Target, a STAS domain-containing protein from Thiomicrospira (possibly just one domain of it): MSSQVTLPENLTIHHINDHFAELKQSILSENENLVFDAGQIDSIDTSGLQMLLALVENLKSREVSFNWQNVNSTLKDNALNIGLVSQLQLQ

Starting binder, a nanobody (VHH): QVQLVESGGGLVQPGGSLRLSCAASGFPFSIFVMSWVRQAPGEGFEWVSSIDPFGGTKDGDSAKGRFTTSRDDAKNTLYLQMSNLQPEDTGVYYCATEIFGRYGRIFDSWGQGTQVTVSS

This is the structural model for those sequences.
Amino acid sequence: MSSQVTLPENLTIHHINDHFAELKQSILSENENLVFDAGQIDSIDTSGLQMLLALVENLKSREVSFNWQNVNSTLKDNALNIGLVSQLQLQ
Amino acid sequence: QVQLVESGGGLVQPGGSLRLSCAASGFPFSIFVMSWVRQAPGEGFEWVSSIDPFGGTKDGDSAKGRFTTSRDDAKNTLYLQMSNLQPEDTGVYYCATEIFGRYGRIFDSWGQGTQVTVSS
């Protein structure tokens, strides 16, 4: 069974602890395939990118497949600027 | 500004136990890999253990079977439970962060350390 995880609008330092707590629970319940929906992302800072890396690294360590939907320039440009496009699988 | 403050060190007899704490502030603690590193007198730094944001741990050879690393994200605190301490465990213990994984950087920020002395 595959599942979709919708990322919240503001992936920034003031919100990121709460977002991570919720997202952590969502991805730990998935053992097969997961789809990140990035369409809602309006802002992201280095804390947001660090959180996304933490999520992706957990999926990789458990060999859970994932992919992205609705990737926008906000996510892609910020990941590119700090060199995380490959690690986040944002091709 | 990132702050990491280690505590809980002290003098203990061989075979004893200590629990180290690292209070973190100035960054979103829950999303970082946290590590314990130590330095014995006159030696270089030795990696002790790491814990990822999901609670997964990796232990160095010195920690296996004797040390347990944990974190409490609600309190922004990293812990090291040490048991069966021996004289060779004597040193200064530091907590440290890793940012964006291991891109050729082992540790980004760390504290001033807490002294552990194992002596009869």

The site is largely helical. In the binder's CDR1 loop, P28, S30, I31 and F32 cover target I13, I16, N17, F20, S47, Q50 and M51. In CDR2, P53 and F54 lie around target F20, K24 and L55, while F100 in CDR3 sits by target Q50 and L53. Numbering is sequential along each chain and follows no antibody scheme.

All structures and outcomes here are computed, and none is confirmed by experiment. Each variant is compared with its parent, the best design so far.

Problem. Is the F54L variant, edited in CDR2, predicted to hold onto the target as well as the parent?

Solution. Yes, about as well. Leucine retains target K24, L28, L55 and N58 but lets go of F20 and I27. The pose shifts: binder P53 loses its backbone hydrogen bond to target K24, and CDR1 leaves target Q50. Meanwhile binder D52 gains a hydrogen bond to target N58, and binder F100 reaches target E57. These changes may cancel out, and the parent keeps F54.

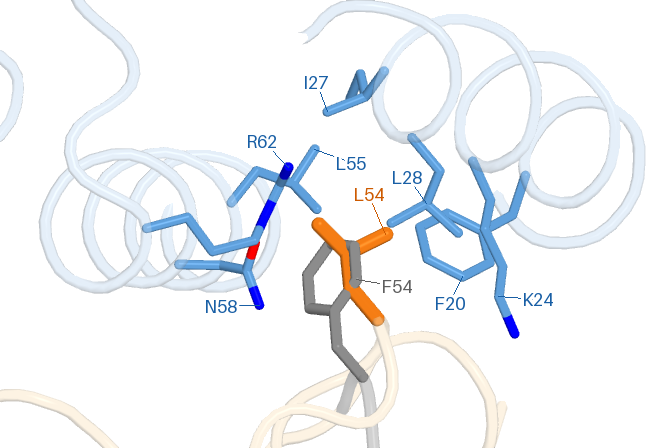
F54L, with the old side chain gray, the new one orange, and target residues including F20, K24, L28 and N58 blue. Dashes in these pictures mark polar contacts in a single prediction; some don't hold up in repeat predictions, and the text doesn't count them.

Problem. Describe the predicted binding consequence of S30V in CDR1.

Solution. Improvement. Serine forms a hydrogen bond with target N17, whereas valine rests against both N17 and the neighbouring F20. Covering an aromatic side chain with nonpolar carbon is probably worth more than a hydrogen bond that water can also supply. S30V is carried forward.

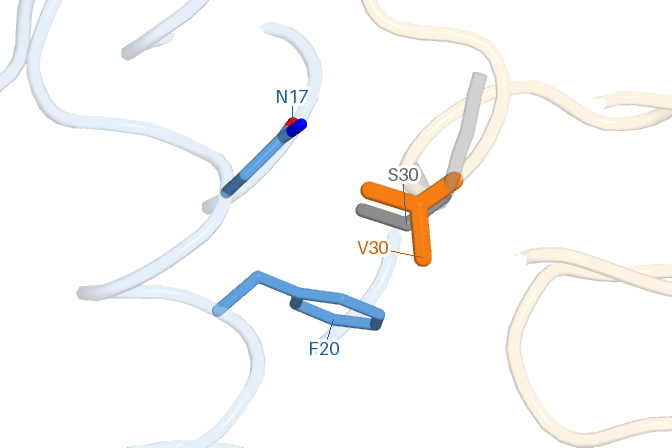
S30V beside target N17 and F20.

Problem. Describe the change in predicted affinity resulting from F100Y in CDR3.

Solution. Predicted affinity holds about steady. Tyrosine keeps the backbone hydrogen bond to target Q50 and the contacts with target L53 and L84. It trades packing against target L49, Q50 and I82 for Q87. The site seems to accommodate the added hydroxyl without rewarding it, and the parent keeps F100.

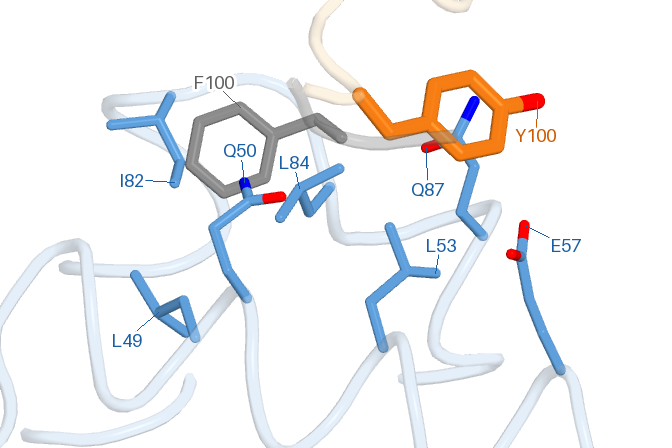
F100Y among target residues including Q50, L53, L84 and Q87.

Problem. Does E98H, in CDR3, leave the target bound more firmly in the prediction than the parent does?

Solution. No, about as firmly. Glutamate only grazes target Q50, and histidine makes no consistent contact. A position so peripheral probably gives its charge and shape little chance to matter. The edit is dropped.

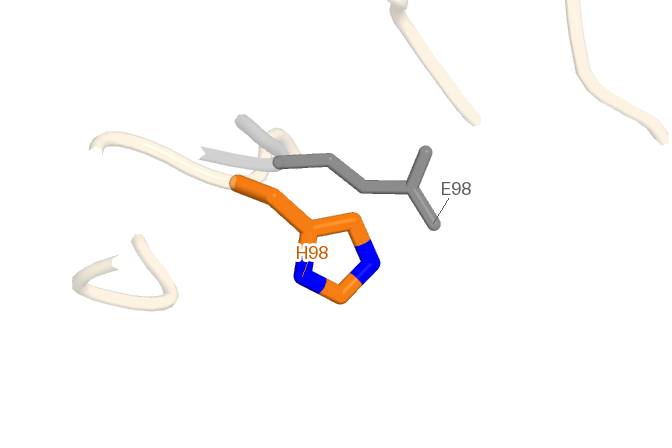
E98H, with no target residue near enough to be drawn.

Problem. Is the F54T variant expected to hold onto the target as well as the parent?

Solution. No, far less well. Phenylalanine spans target F20, K24, I27, L28, L55 and N58, a mostly hydrophobic pocket. Threonine reaches only N58, with which it forms a hydrogen bond, and binder P53 loses its bond to target K24. One polar link is apparently poor payment for leaving the pocket unfilled. The parent stays.

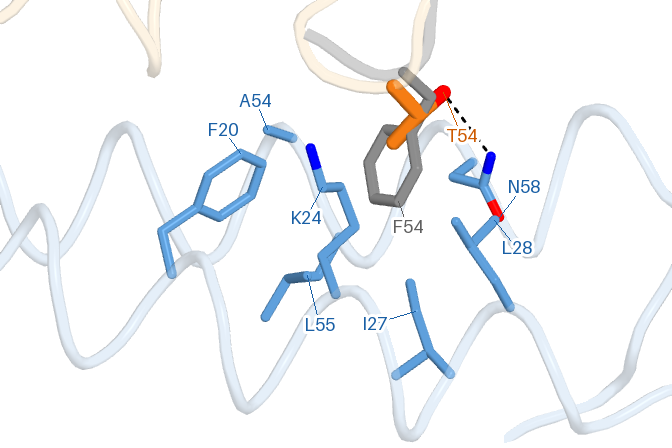
F54T with target residues including F20, I27, L55 and N58.

Problem. Sum up the predicted binding consequence of F54I.

Solution. A large decline. Isoleucine touches target K24, I27, L28 and N58 but misses F20 and L55. The hydrogen bond from binder P53 also goes, although the leucine variant loses it at no net cost. Shape may be the difference: isoleucine, like threonine, branches next to the backbone, whereas leucine and phenylalanine branch one carbon farther out. F54 remains in the binder.

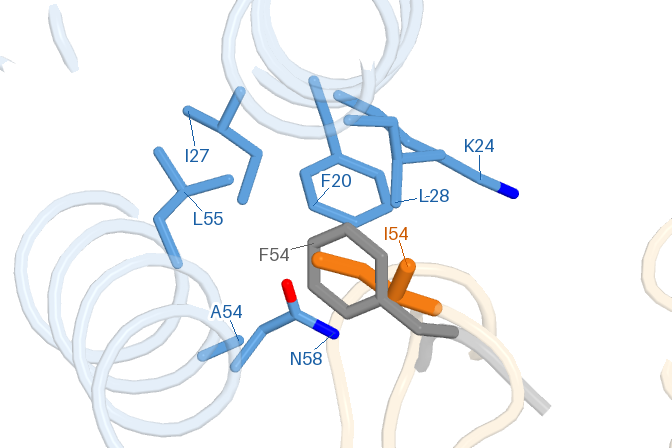
F54I with target residues including F20, K24, I27 and L55.

Problem. What happens to predicted affinity with F54H?

Solution. It falls sharply. The variant cannot be placed reliably on the target, so there are no new contacts to interpret. Histidine is a flat ring like phenylalanine, but smaller and more polar, which plausibly suits it badly to target F20, I27, L28 and L55. The edit is dropped.

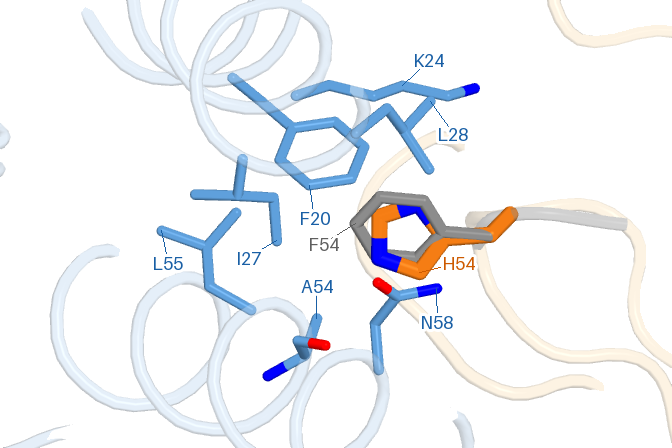
F54H laid onto the parent's pose, with target residues including F20, I27, L28 and L55.

Problem. Would V30P, in CDR1, be expected to leave the target bound more firmly than the parent does?

Solution. No, about as firmly. Proline lies against target N17 and F20 just as valine does. A compact nonpolar side chain seems sufficient here, and the loop appears to tolerate proline's restricted backbone. The parent keeps V30.

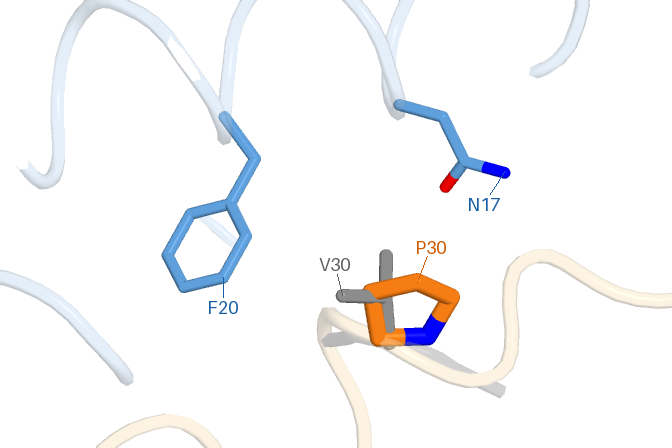
V30P beside target N17 and F20.

Problem. With P53Y in CDR2, does the modelled binder still hold onto the target as well as before?

Solution. No, it holds on far less well. Tyrosine keeps proline's contacts with target F20 and A54 and the backbone hydrogen bond to target K24. It even adds contacts with target Q50 and M51 and a hydrogen bond to the Q50 backbone. However, binder P28, V30 and I31 lose target I16, N17 and S47, respectively. The bulky ring probably intrudes on surface that CDR1 already uses. The parent stays.

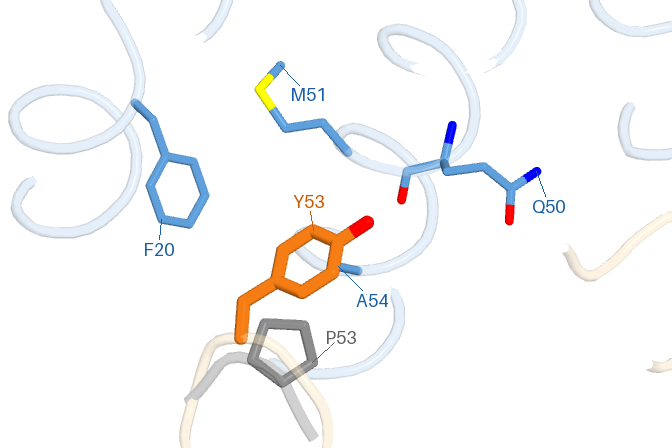
P53Y with target F20, Q50, M51 and A54.

Problem. Give a verdict on the predicted binding consequence of V30R.

Solution. Decline. Arginine keeps target N17 but loses F20, which both valine and proline cover. Binder I31 and F100 also lose target Q50 and L84, respectively. New contacts, from binder F54 to target A54 and from binder R102 to the backbone of target L80, do not make up the difference. A long, charged side chain seems ill suited to this small patch, and the binder keeps V30.

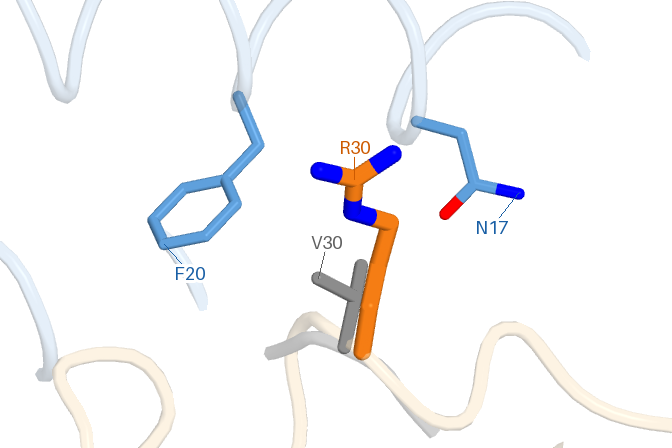
V30R beside target N17 and F20.

Problem. Describe the change in predicted affinity resulting from G101T in CDR3.

Solution. Predicted affinity rises. Glycine has no lasting contact, while threonine forms a hydrogen bond through its backbone to target Q87. Binder F100 exchanges target L84 for E57, binder R102 gains target G83, and binder P53 loses target A54. Because the new bond uses the backbone, threonine may help by steadying a flexible loop in a useful shape. G101T joins S30V in the parent.

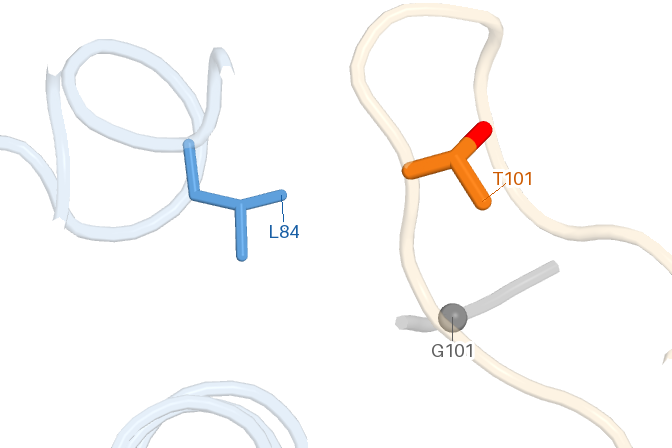
G101T near target L84, with the old binder laid onto the new pose.

Problem. Is T101P predicted to leave the target bound more firmly than the new parent does?

Solution. No, far less firmly. Proline touches target L53 but lacks the bond to target Q87. Binder F100 moves from target L53 and E57 to T46 and I82, and binder R102 loses its hydrogen bond to the backbone of target N81. Proline has no backbone NH and constrains the chain, so it probably forces a less suitable loop shape. The binder keeps T101.

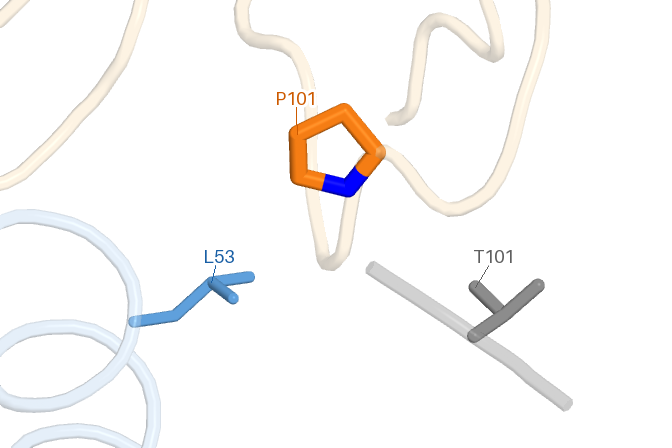
T101P near target L53, with the old binder laid onto the new pose.

Problem. F54I is now made in the parent carrying T101. Is this variant predicted to hold on as well as that parent?

Solution. No, again far less well. Isoleucine reaches target L55 this time but still misses target F20. Binder P53 loses its bond to target K24, binder I31 and F32 leave target Q50, and binder D52 gains a hydrogen bond to target N58. The tolerated leucine shows much the same changes in the starting design, so contacts alone do not explain the gap. The edit is dropped.

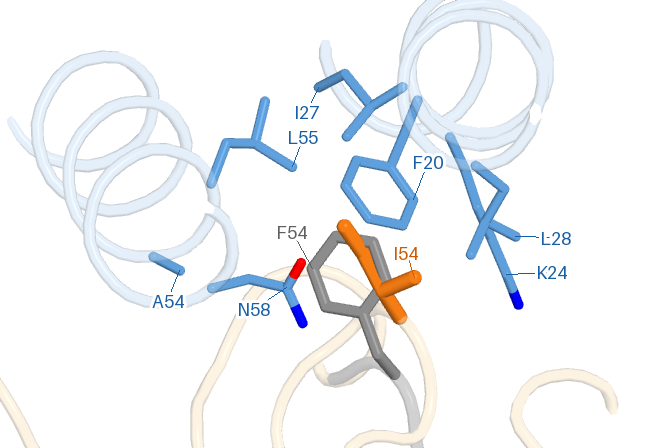
F54I with target residues including F20, K24, L55 and N58.

Problem. Describe the predicted binding consequence of R102I in CDR3.

Solution. Decline. Arginine forms a hydrogen bond to the backbone of target N81 and lies along target I82 and G83. Isoleucine keeps only I82, adding a bond between their backbones. Binder I31, F32 and F100 all lose packing against target Q50, and gains that include a salt bridge from binder R105 to target E57 fail to compensate. Arginine's reach probably matters, and it stays.

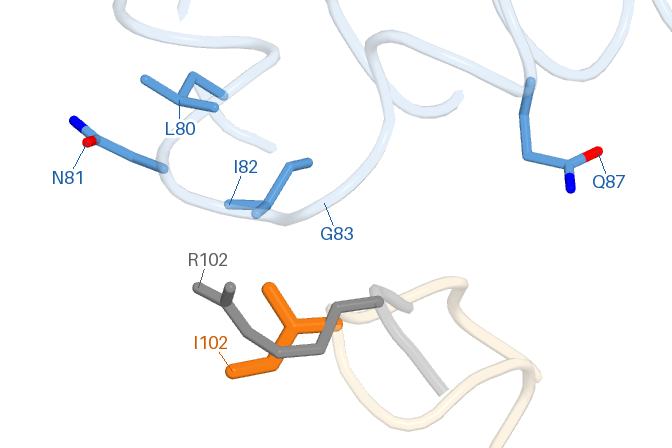
R102I with target L80, N81, I82, G83 and Q87.

Problem. How does predicted affinity respond to F100L?

Solution. It falls steeply. In this parent, phenylalanine meets target Q50, L53 and E57 and has a backbone hydrogen bond to Q50. Leucine keeps only L53 of these and turns to target L84 and Q87, while binder R102 loses target I82. Since tyrosine is tolerated in an earlier parent, a broad aromatic ring may be what seats this part of CDR3. The binder keeps F100.

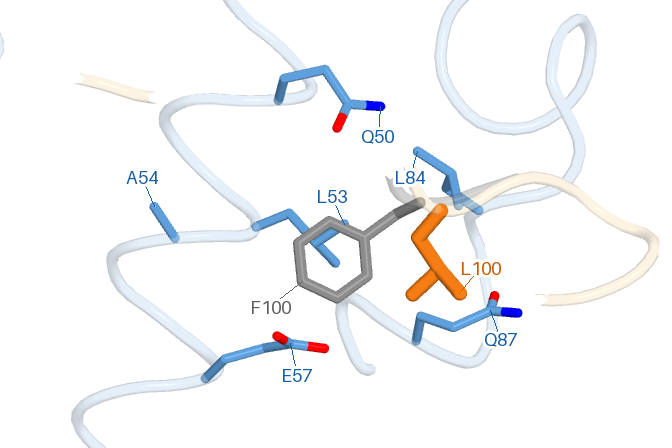
F100L among target residues including Q50, L53, E57 and L84.

Problem. Does P28F, in CDR1, leave the modelled target bound more firmly than the parent does?

Solution. No, much less firmly. Proline sits against target I13 and I16, whereas phenylalanine meets target I16 and N17. Losses spread across all three loops, as binder V30, F54 and R102 part from target N17, F20 and I82, respectively. The larger side chain, or the loss of proline's rigidity, may disturb how the whole binder sits. The parent stays.

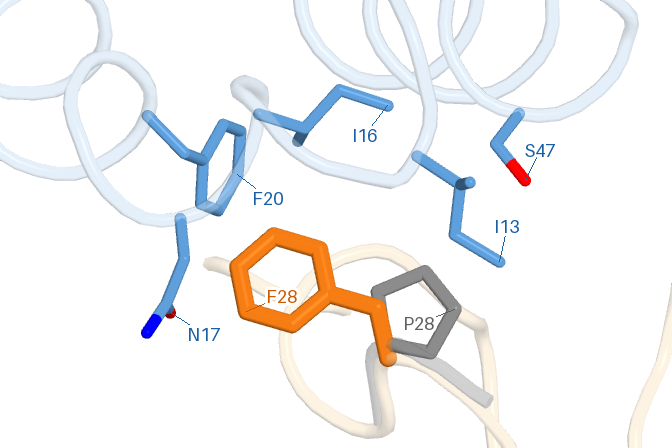
P28F with target I13, I16, N17, F20 and S47.

Problem. Is the R102V variant predicted to hold onto the target as well as the parent?

Solution. No, it holds on less well. Like isoleucine, valine touches target I82 and bonds with it backbone to backbone, but gives up target N81 and G83. Binder T101 loses its bond to target Q87, and binder F100 trades packing against target Q50 and E57 for L84. Both replacements suggest that a short hydrophobic side chain cannot stand in for arginine's length and polar tip. The edit is dropped.

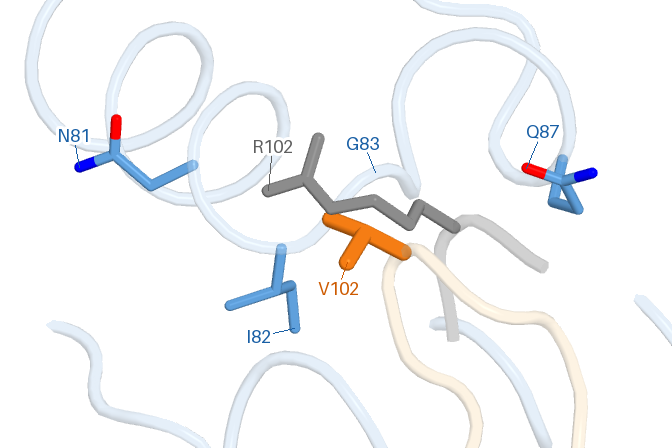
R102V with target N81, I82, G83 and Q87.

The best design carries S30V and G101T and is predicted to bind far better than the start, with a confidently modelled interface: QVQLVESGGGLVQPGGSLRLSCAASGFPFVIFVMSWVRQAPGEGFEWVSSIDPFGGTKDGDSAKGRFTTSRDDAKNTLYLQMSNLQPEDTGVYYCATEIFTRYGRIFDSWGQGTQVTVSS

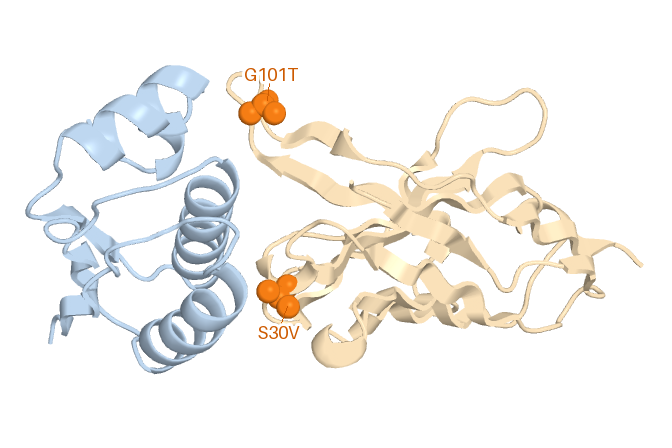
The final complex, with the target pale blue, the binder pale orange, and the side chains that differ from the start as orange spheres.

Against this target, the predictions favor two aromatic anchors on the binder. F54 fills the pocket around target F20, I27, L28 and L55, and F100 lies against target Q50 and L53. Leucine at 54 and tyrosine at 100 are tolerated where tried, without gain. Around the anchors, the predictions favor compact nonpolar binder residues: proline at 28 and 53, and valine or proline at 30 to cover target F20. Binder I31 also makes broad contact, though it is never edited. In CDR3, they favor threonine at 101, whose backbone meets target Q87, and arginine at 102, which reaches the backbone of target N81.

The predictions argue against bulky rings at binder positions 28 and 53, arginine at 30, and threonine, isoleucine or histidine at 54. In CDR3, they disfavor leucine at 100, proline at 101 and short, branched hydrophobic side chains at 102.